User: A lone proline stands out at this site, on a loop beside helices rich in charged residues. The target is a molybdopterin biosynthesis protein from the Terrabacteria group, possibly a single domain of it.

Target sequence: MATMPSIDEWLREAKQDPGFRNCGMYLVHNGTVRETPKAQARGIETDGVAADEKVGGMHFDYDEQRVQAAVEEARALPGIEYVRVWLNRGELELGDDIMLVLIGGDIRPRVIDALQSLVGTIKNECVSEVEKPA

Starting minibinder: SLRGLSEKEFIEELKRIAREILKEIEGLSEEEIMARLKKRFEEIAPGLDSPKKAEYLFDVAHEEFKGLSVEVRAFFFVMAKKHFKALEAAQ

Predicted complex (target, then binder):
């Protein structure tokens, strides 16, 4: 389990990258472990144990090559100038940071779309996560 | 052909080609899919001759290839970036 990078430091470093000249915004995504199960937060009914079971922790891991591939895809999108990702791993507890993503780009709609796609790809194709009951 | 098309026609032709490729690769291994993508990209590459066409290609591929593995998608984007980088360097 590792400590999440400083958001302020990441923003400072991103603005030192030459691509900053083309950026109209930077967007940060910080994923954290929540008490409400993922399925329940999304309104998905499960056939398993009662939907009101609380999450006490999470086992989290990721495929580094797949994460890099996801980052490469995001960097290729029009208007995207800067992409940085940090992922935690191991046994995480309520409130622990799972991921940090920083994206810089020319206009807000493009940056928002790129973030949605990148985080979705990471969660759906790059990571394994198993929620643990409280 | 991607030459001589209006902006709208160019984008729609890219979508048509992408969808045709998706049908061609049904049931193939990832290695075979990558080989087919490379072959098809080389066939259309002469028509991909400006930075604006790069934007259209990346937008279309991002949407149409969502169902492919991240490894295959990254392969395609890396290959396409190399093409446009080579064009930029030659001009």
């Amino acid at each position: 389990m590792a400590t999440m990078p400083s958001i302020d430091e990441w923003l400072r470093e991103a603005k030192q990258d030459p691509g900053f000249r083309n950026c109209g915004m930077y967007l940060v995504h910080n994923g954290t472990v929540r008490e409400t199960p993922k399925a329940q937060a999304r309104g998905i009914e499960t056939d398993g144990v009662a939907a009101d079971e609380k999450v006490g922790g999470m086992h989290f891991d990721y495929d580094e090559q797949r994460v890099q591939a996801a980052v490469e895809e995001a960097r290729a999108l029009p208007g995207i100038e800067y992409v940085r990702v940090w992922l935690n791993r191991g046994e995480l507890e309520l409130g622990d940071d799972i991921m940090l993503v920083l994206i810089g780009g020319d206009i807000r709609p493009r940056v928002i779309d790129a973030l949605q796609s990148l985080v979705g790809t990471i969660k759906n194709e790059c990571v394994s996560e198993v929620e643990k009951p409280a | 052909s991607l030459r001589g098309l209006s902006e709208k026609e160019f984008i729609e032709e890219l979508k048509r080609i992408a969808r045709e490729i998706l049908k061609e690769i049904e049931g193939l291994s990832e290695e075979e899919i990558m080989a087919r993508l490379k072959k098809r990209f080389e066939e259309i590459a002469p028509g991909l001759d400006s930075p604006k066409k790069a934007e259209y290609l990346f937008d279309v591929a991002h949407e149409e290839f969502k169902g492919l593995s991240v490894e295959v998608r990254a392969f395609f984007f890396v290959m396409a970036k190399k093409h446009f980088k080579a064009l930029e360097a030659a001009q």

Expert: Each replacement's effect is inferred from computed structures, so neither contacts nor outcomes are measured. Every variant alters the binder and is compared with the incumbent, the best design so far.

User: On binder helix 4, Val70 nestles among target Arg66, Ala69, Ala70, Thr121 and Glu125, while binder Ala74 touches target Ala69. Could Val70Asn + Ala74Thr weaken the interaction?

Expert: Yes, it is predicted to weaken it greatly, so the starting design stays. No reliable placement emerges. Adding polar groups to a snug patch may be costly, though neither replacement can be blamed alone.

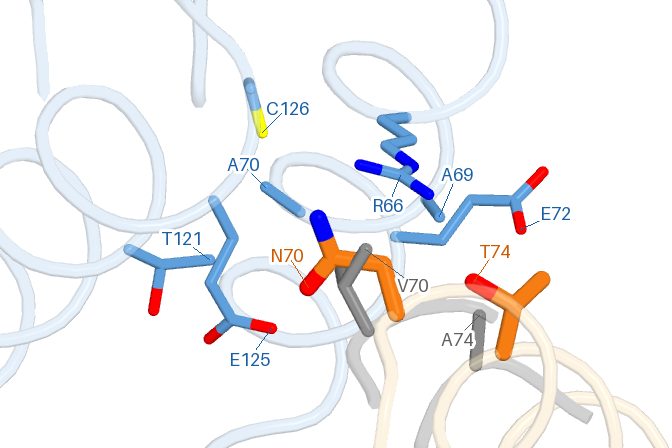
Val70Asn + Ala74Thr is overlaid on the earlier pose, with old side chains gray, new ones orange and target residues, including Ala69 and Thr121, blue. Each close-up shows one of several predicted models, with close polar atoms joined by dashes; a bond that most other predictions lack is treated as absent in the text.

User: Binder Lys81, farther along helix 4, rests against target Ala76. Comment on whether Lys81Phe favours or disfavours binding.

Expert: It strongly disfavours predicted binding and is dropped. The ring still meets target Ala76, but binder Asp59 leaves target Pro78, and binder His62 switches its hydrogen bond from target Glu73 to Asp113. A rigid aromatic group may shift the way the binder sits.

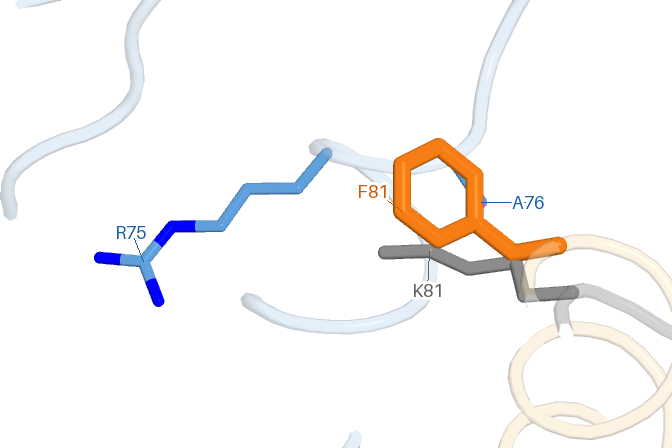
Lys81Phe is shown beside target Arg75 and Ala76.

User: Besides its packing, binder Val70 makes a backbone hydrogen bond to target Glu125. How would binding shift with Val70Tyr alone?

Expert: It is expected to weaken sharply, so valine remains. The binder finds no dependable position, plausibly because tyrosine is too large for this closely surrounded spot.

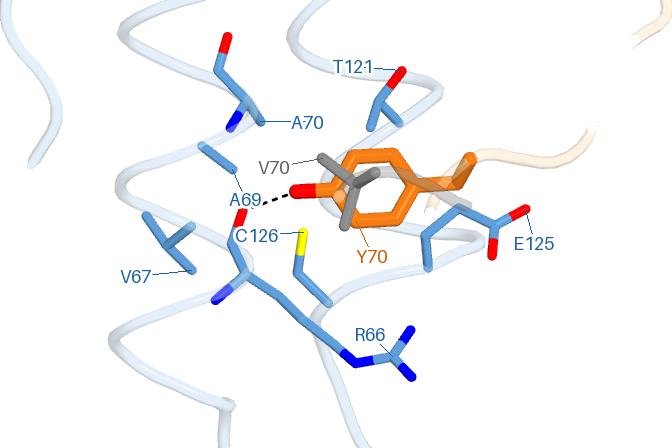
Val70Tyr appears among target Arg66, Ala69, Ala70, Thr121 and Glu125.

User: On helix 4, binder Glu71 forms a salt bridge with target Arg66. Binder Arg73 bridges target Glu73 and Glu125 and hydrogen-bonds to target Thr121. Could Glu71Arg + Arg73Lys weaken the interaction?

Expert: Yes, a large loss is predicted, and the incumbent holds. The new contacts are uncertain. Arginine may repel target Arg66, and lysine may fail to span both glutamates.

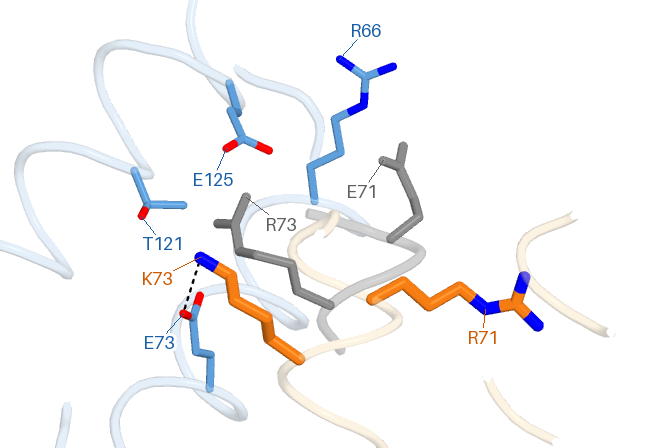
Glu71Arg + Arg73Lys is drawn with target Arg66, Glu73, Thr121 and Glu125.

User: Binder Asp59, on helix 3, lies against target Pro78. Does Asp59Thr favour or disfavour binding?

Expert: It favours predicted binding and enters the incumbent. Threonine only grazes the proline, so contacts do not explain the gain. Removing a charge beside that nonpolar ring might help.

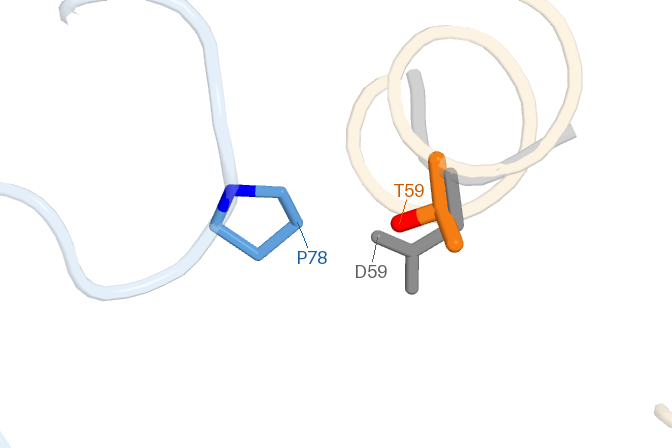
Asp59Thr is shown next to target Pro78.

User: Binder Ala74 touches target Ala69, and binder Phe77, a turn along helix 4, covers target Glu73 and Ala76. How would binding shift with Ala74Phe + Phe77Asn?

Expert: Predicted binding falls steeply, and the pair is discarded. The complex has no trustworthy arrangement. A ring at position 74 may crowd the target helix while asparagine gives up nonpolar packing, but these effects are not separated.

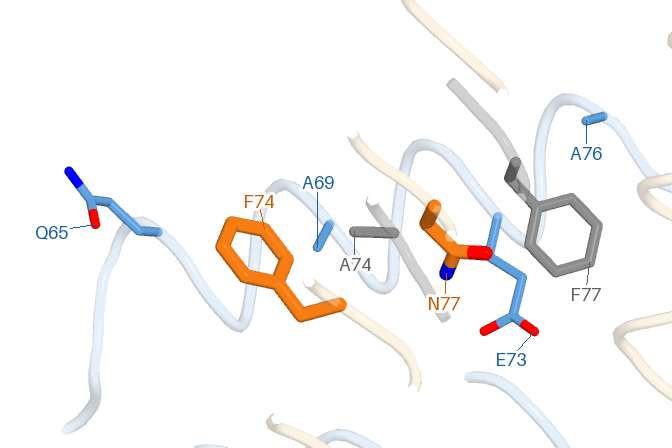
Ala74Phe + Phe77Asn appears with target Ala69, Glu73 and Ala76.

User: Binder Ile33, on helix 2, has no consistent target contact, while binder Phe58, on helix 3, now touches target Ala76. Could Ile33Gln + Phe58Pro weaken the interaction?

Expert: Unlikely; it is predicted to strengthen it, and both are carried forward. Binder Pro58 meets target Pro78, while Gln33 still lacks a steady partner. Binder His62 trades hydrogen bonds with target Glu73 and Ser117 for one with Asp113, and binder Lys81 loses a salt bridge to target Glu72. A smaller residue may fit the loop better despite proline's tendency to strain helices, though either replacement could be responsible.

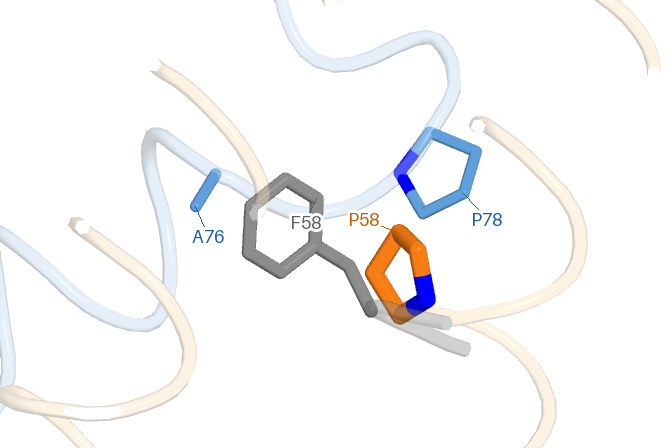
Phe58Pro is drawn beside target Ala76 and Pro78.

User: Binder Arg73 still links both target glutamates, and binder Lys81 touches target Ala76 and hydrogen-bonds to the backbone of target Arg75. Comment on whether Arg73Asn + Lys81His favours binding.

Expert: It heavily disfavours computed binding and is not kept. No convincing complex results. Asparagine is short and neutral, so it presumably forfeits the salt bridges, and histidine may add to the loss.

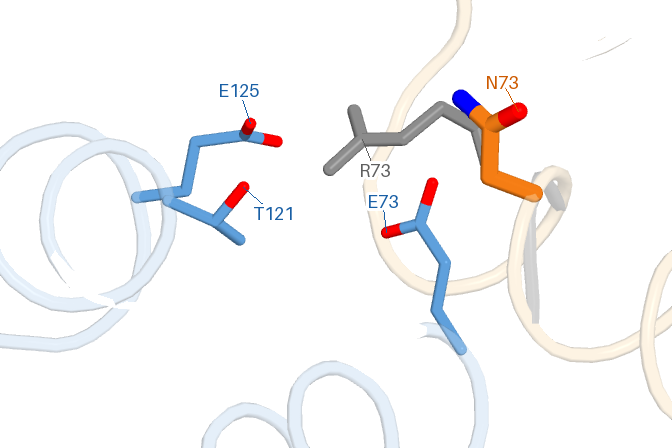
Arg73Asn is overlaid on the earlier pose near target Glu73, Thr121 and Glu125.

User: How would binding shift with Glu71Trp + Arg73His, which replaces the binder's partners for target Arg66, Glu73 and Glu125?

Expert: It is expected to weaken greatly, leaving the incumbent in place. The binder's position is unresolved. Two largely uncharged rings probably cannot stand in for side chains that complement the target's charges.

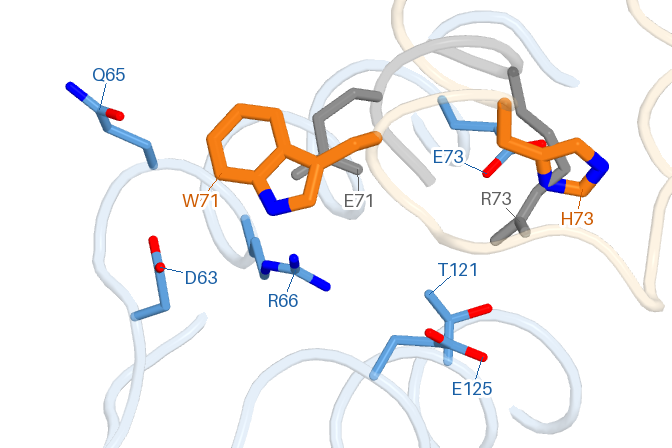
Glu71Trp + Arg73His is shown with target Arg66, Glu73 and Glu125.

User: Binder Thr59 only brushes target Pro78. Could Thr59Gly weaken the interaction?

Expert: Yes, severely in the prediction, so threonine stays. Glycine also skims the proline. Binder Pro58 and His62 gain contacts, but packing is lost between binder Glu55, Val70 and Arg73 and target Pro78, Ala70 and Glu73, respectively. Flexible glycine may loosen helix 3, which would let a residue with little contact affect the wider interface.

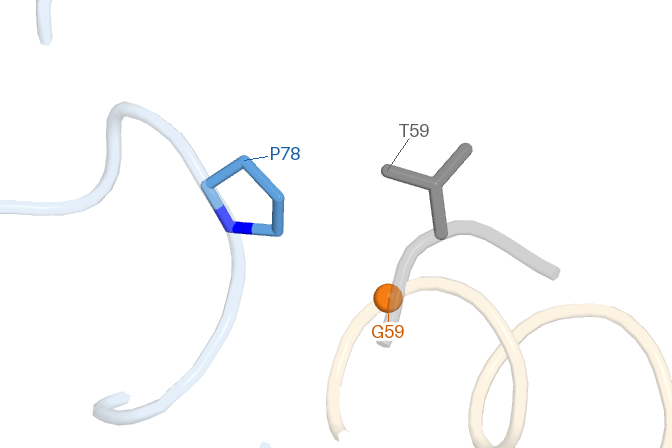
Thr59Gly appears beside target Pro78.

User: Binder Phe77 lies across target Glu73 and Ala76. Does Phe77Leu favour or disfavour binding?

Expert: It favours modelled binding, giving a new incumbent. Leucine keeps only target Glu73, which binder Ala74 now reaches too. Binder Val70 and Glu71 lose packing against target Glu125 and Arg66, respectively. A smaller hydrophobic side chain may let the helices settle together more comfortably.

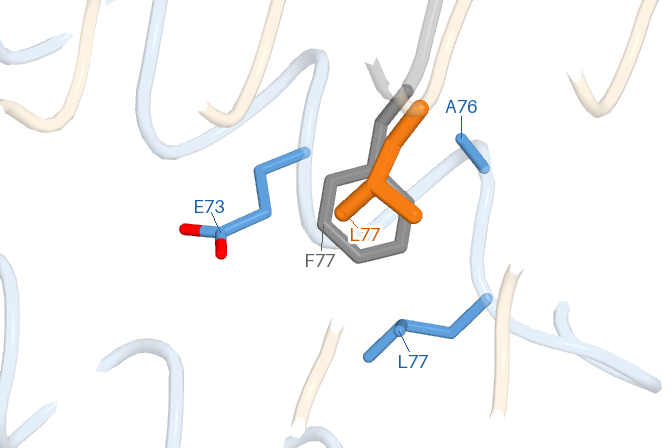
Phe77Leu is drawn with target Glu73, Ala76 and Leu77.

User: Binder His62, on helix 3, touches target Leu77 and currently hydrogen-bonds to target Ser117. Binder Glu71 retains its salt bridge to target Arg66. How would binding shift with His62Tyr + Glu71Asn?

Expert: It is predicted to weaken, so neither is adopted. Tyrosine preserves both contacts and adds target Glu73, while asparagine hydrogen-bonds to target Gln65 in place of the salt bridge. Binder Ala74 loses target Glu73. The missing charge pair may outweigh the extra packing.

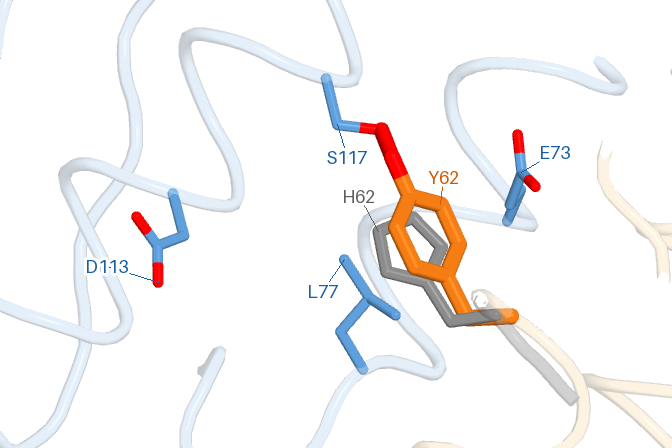
His62Tyr is shown among target Glu73, Leu77, Asp113 and Ser117.

User: Binder Pro58 meets target Pro78, and binder Lys81 meets target Ala76. Could Pro58Trp + Lys81Phe weaken the interaction?

Expert: Yes, the computed loss is large, and the incumbent stands. Tryptophan spreads over target Ala76, Leu77 and Pro78, and phenylalanine keeps target Ala76. Among other shifts, binder Glu55 leaves target Pro78 and binder Glu71 nears the similarly charged target Asp63. Lys81Phe fares poorly on its own in the starting design, so tryptophan need not be the cause.

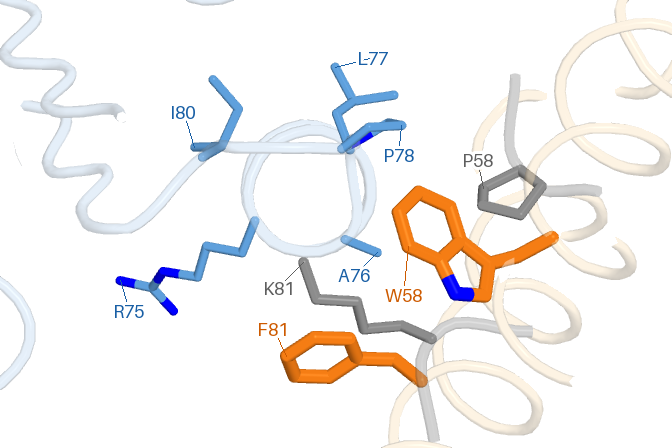
Pro58Trp + Lys81Phe appears with target Ala76, Leu77 and Pro78.

User: Binder Arg73 engages target Glu73, Thr121 and Glu125. Comment on whether Arg73Lys alone favours or disfavours binding.

Expert: It strongly disfavours predicted binding, so arginine is retained. Lysine keeps its packing and salt bridge with target Glu73 but loses the other two partners, although binder Val70 regains packing against target Glu125. Charge alone seems insufficient: arginine's broad guanidinium group can donate hydrogen bonds across a wider span than lysine's single amine.

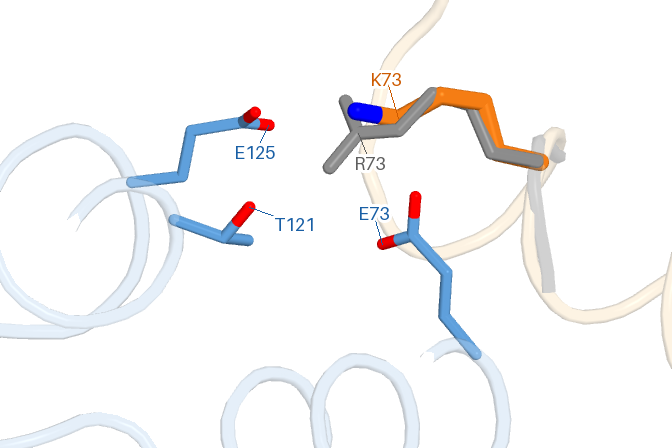
Arg73Lys is drawn against target Glu73, Thr121 and Glu125.

User: How would binding shift if the binder took on Lys81Arg, where lysine touches target Ala76?

Expert: It is expected to stay about the same, and the incumbent keeps lysine. Arginine holds that contact and adds a hydrogen bond to the backbone of target Ile80, without evident benefit. Either long, positive side chain seems acceptable here.

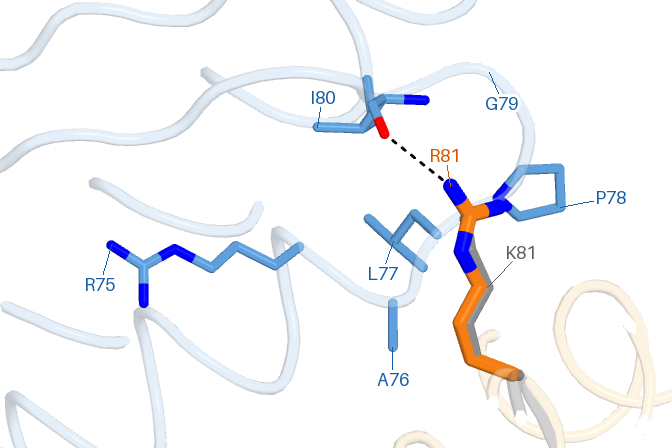
Lys81Arg is shown near target Arg75, Ala76 and Ile80.

User: Binder Glu55 and Pro58, both on helix 3, lean on target Pro78. Could Glu55Asp + Pro58Ala weaken the interaction?

Expert: Unlikely; predicted binding strengthens, and both join the incumbent. Each still touches target Pro78, so the contacts offer no explanation. Alanine may support the helix better than proline while staying small, but aspartate could also contribute.

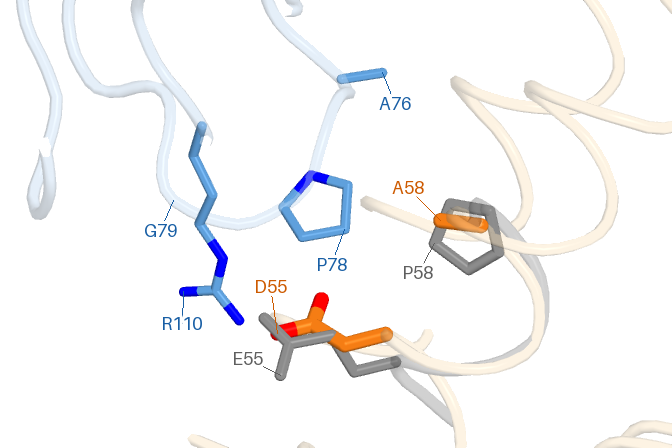
Glu55Asp + Pro58Ala appears with target Ala76, Pro78 and Arg110.

User: Binder Arg73 and Leu77 both lie against target Glu73, with the arginine also reaching target Thr121 and Glu125. Does Arg73Phe + Leu77Lys favour or disfavour binding?

Expert: It greatly disfavours modelled binding and is set aside. The binder cannot be placed reliably. Phenylalanine cannot form salt bridges, and a lysine one turn away apparently fails to compensate or does harm of its own.

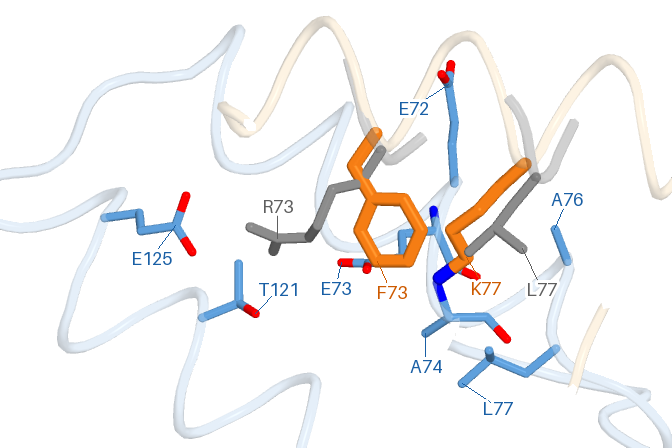
Arg73Phe + Leu77Lys is overlaid on the earlier pose by target Glu73, Ala76 and Glu125.

User: How would binding shift with Arg73Tyr alone, at the position facing target Glu73, Thr121 and Glu125?

Expert: It is predicted to weaken sharply, and arginine stays. No clear docking arrangement emerges. Tyrosine offers a hydroxyl, but its neutral ring probably cannot satisfy two neighbouring carboxylates.

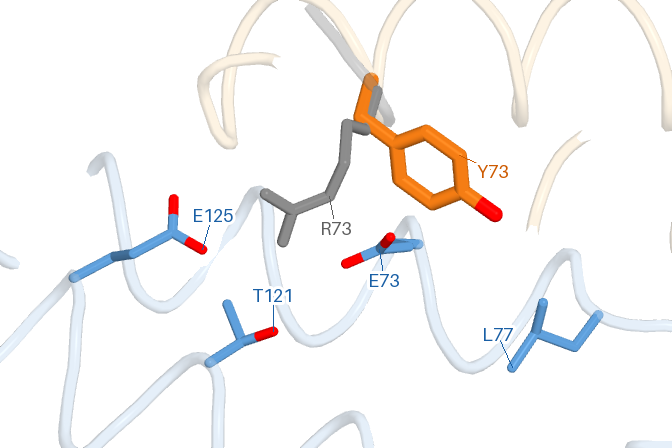
Arg73Tyr is drawn with target Glu73, Leu77, Thr121 and Glu125.

User: Which design ranks best overall?

Expert: The incumbent carrying Ile33Gln + Glu55Asp + Phe58Ala + Asp59Thr + Phe77Leu. Its predicted binding is far better than the starting design's, and its interface is modelled with confidence.

Final sequence: SLRGLSEKEFIEELKRIAREILKEIEGLSEEEQMARLKKRFEEIAPGLDSPKKADYLATVAHEEFKGLSVEVRAFFLVMAKKHFKALEAAQ

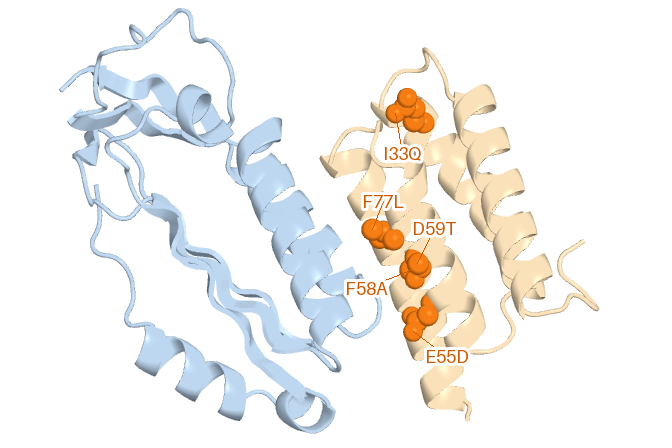
The final complex shows the target in pale blue and the binder in pale orange, with side chains that differ from the start as orange spheres.

User: What does this target want from a binder?

Expert: The predictions most clearly favour arginine at binder position 73, joining target Glu73, Thr121 and Glu125. Around it on helix 4, they favour compact nonpolar residues: valine at 70, leucine at 77 and possibly alanine at 74. An acid at 71 complements target Arg66, although the evidence at 71 and 74 comes only from paired replacements. Position 81 accepts lysine or arginine against target Ala76.

On helix 3, the favoured combination sets binder Asp55 and Ala58 against target Pro78, with threonine at 59. Binder His62 touches target Leu77 and hydrogen-bonds to target Asp113, though that partner varies between designs.

The predictions argue against aromatic bulk at binder positions 70 and 81, glycine at 59, and giving up Arg73, even for lysine. Here they reward suitable size and charge more consistently than added contacts.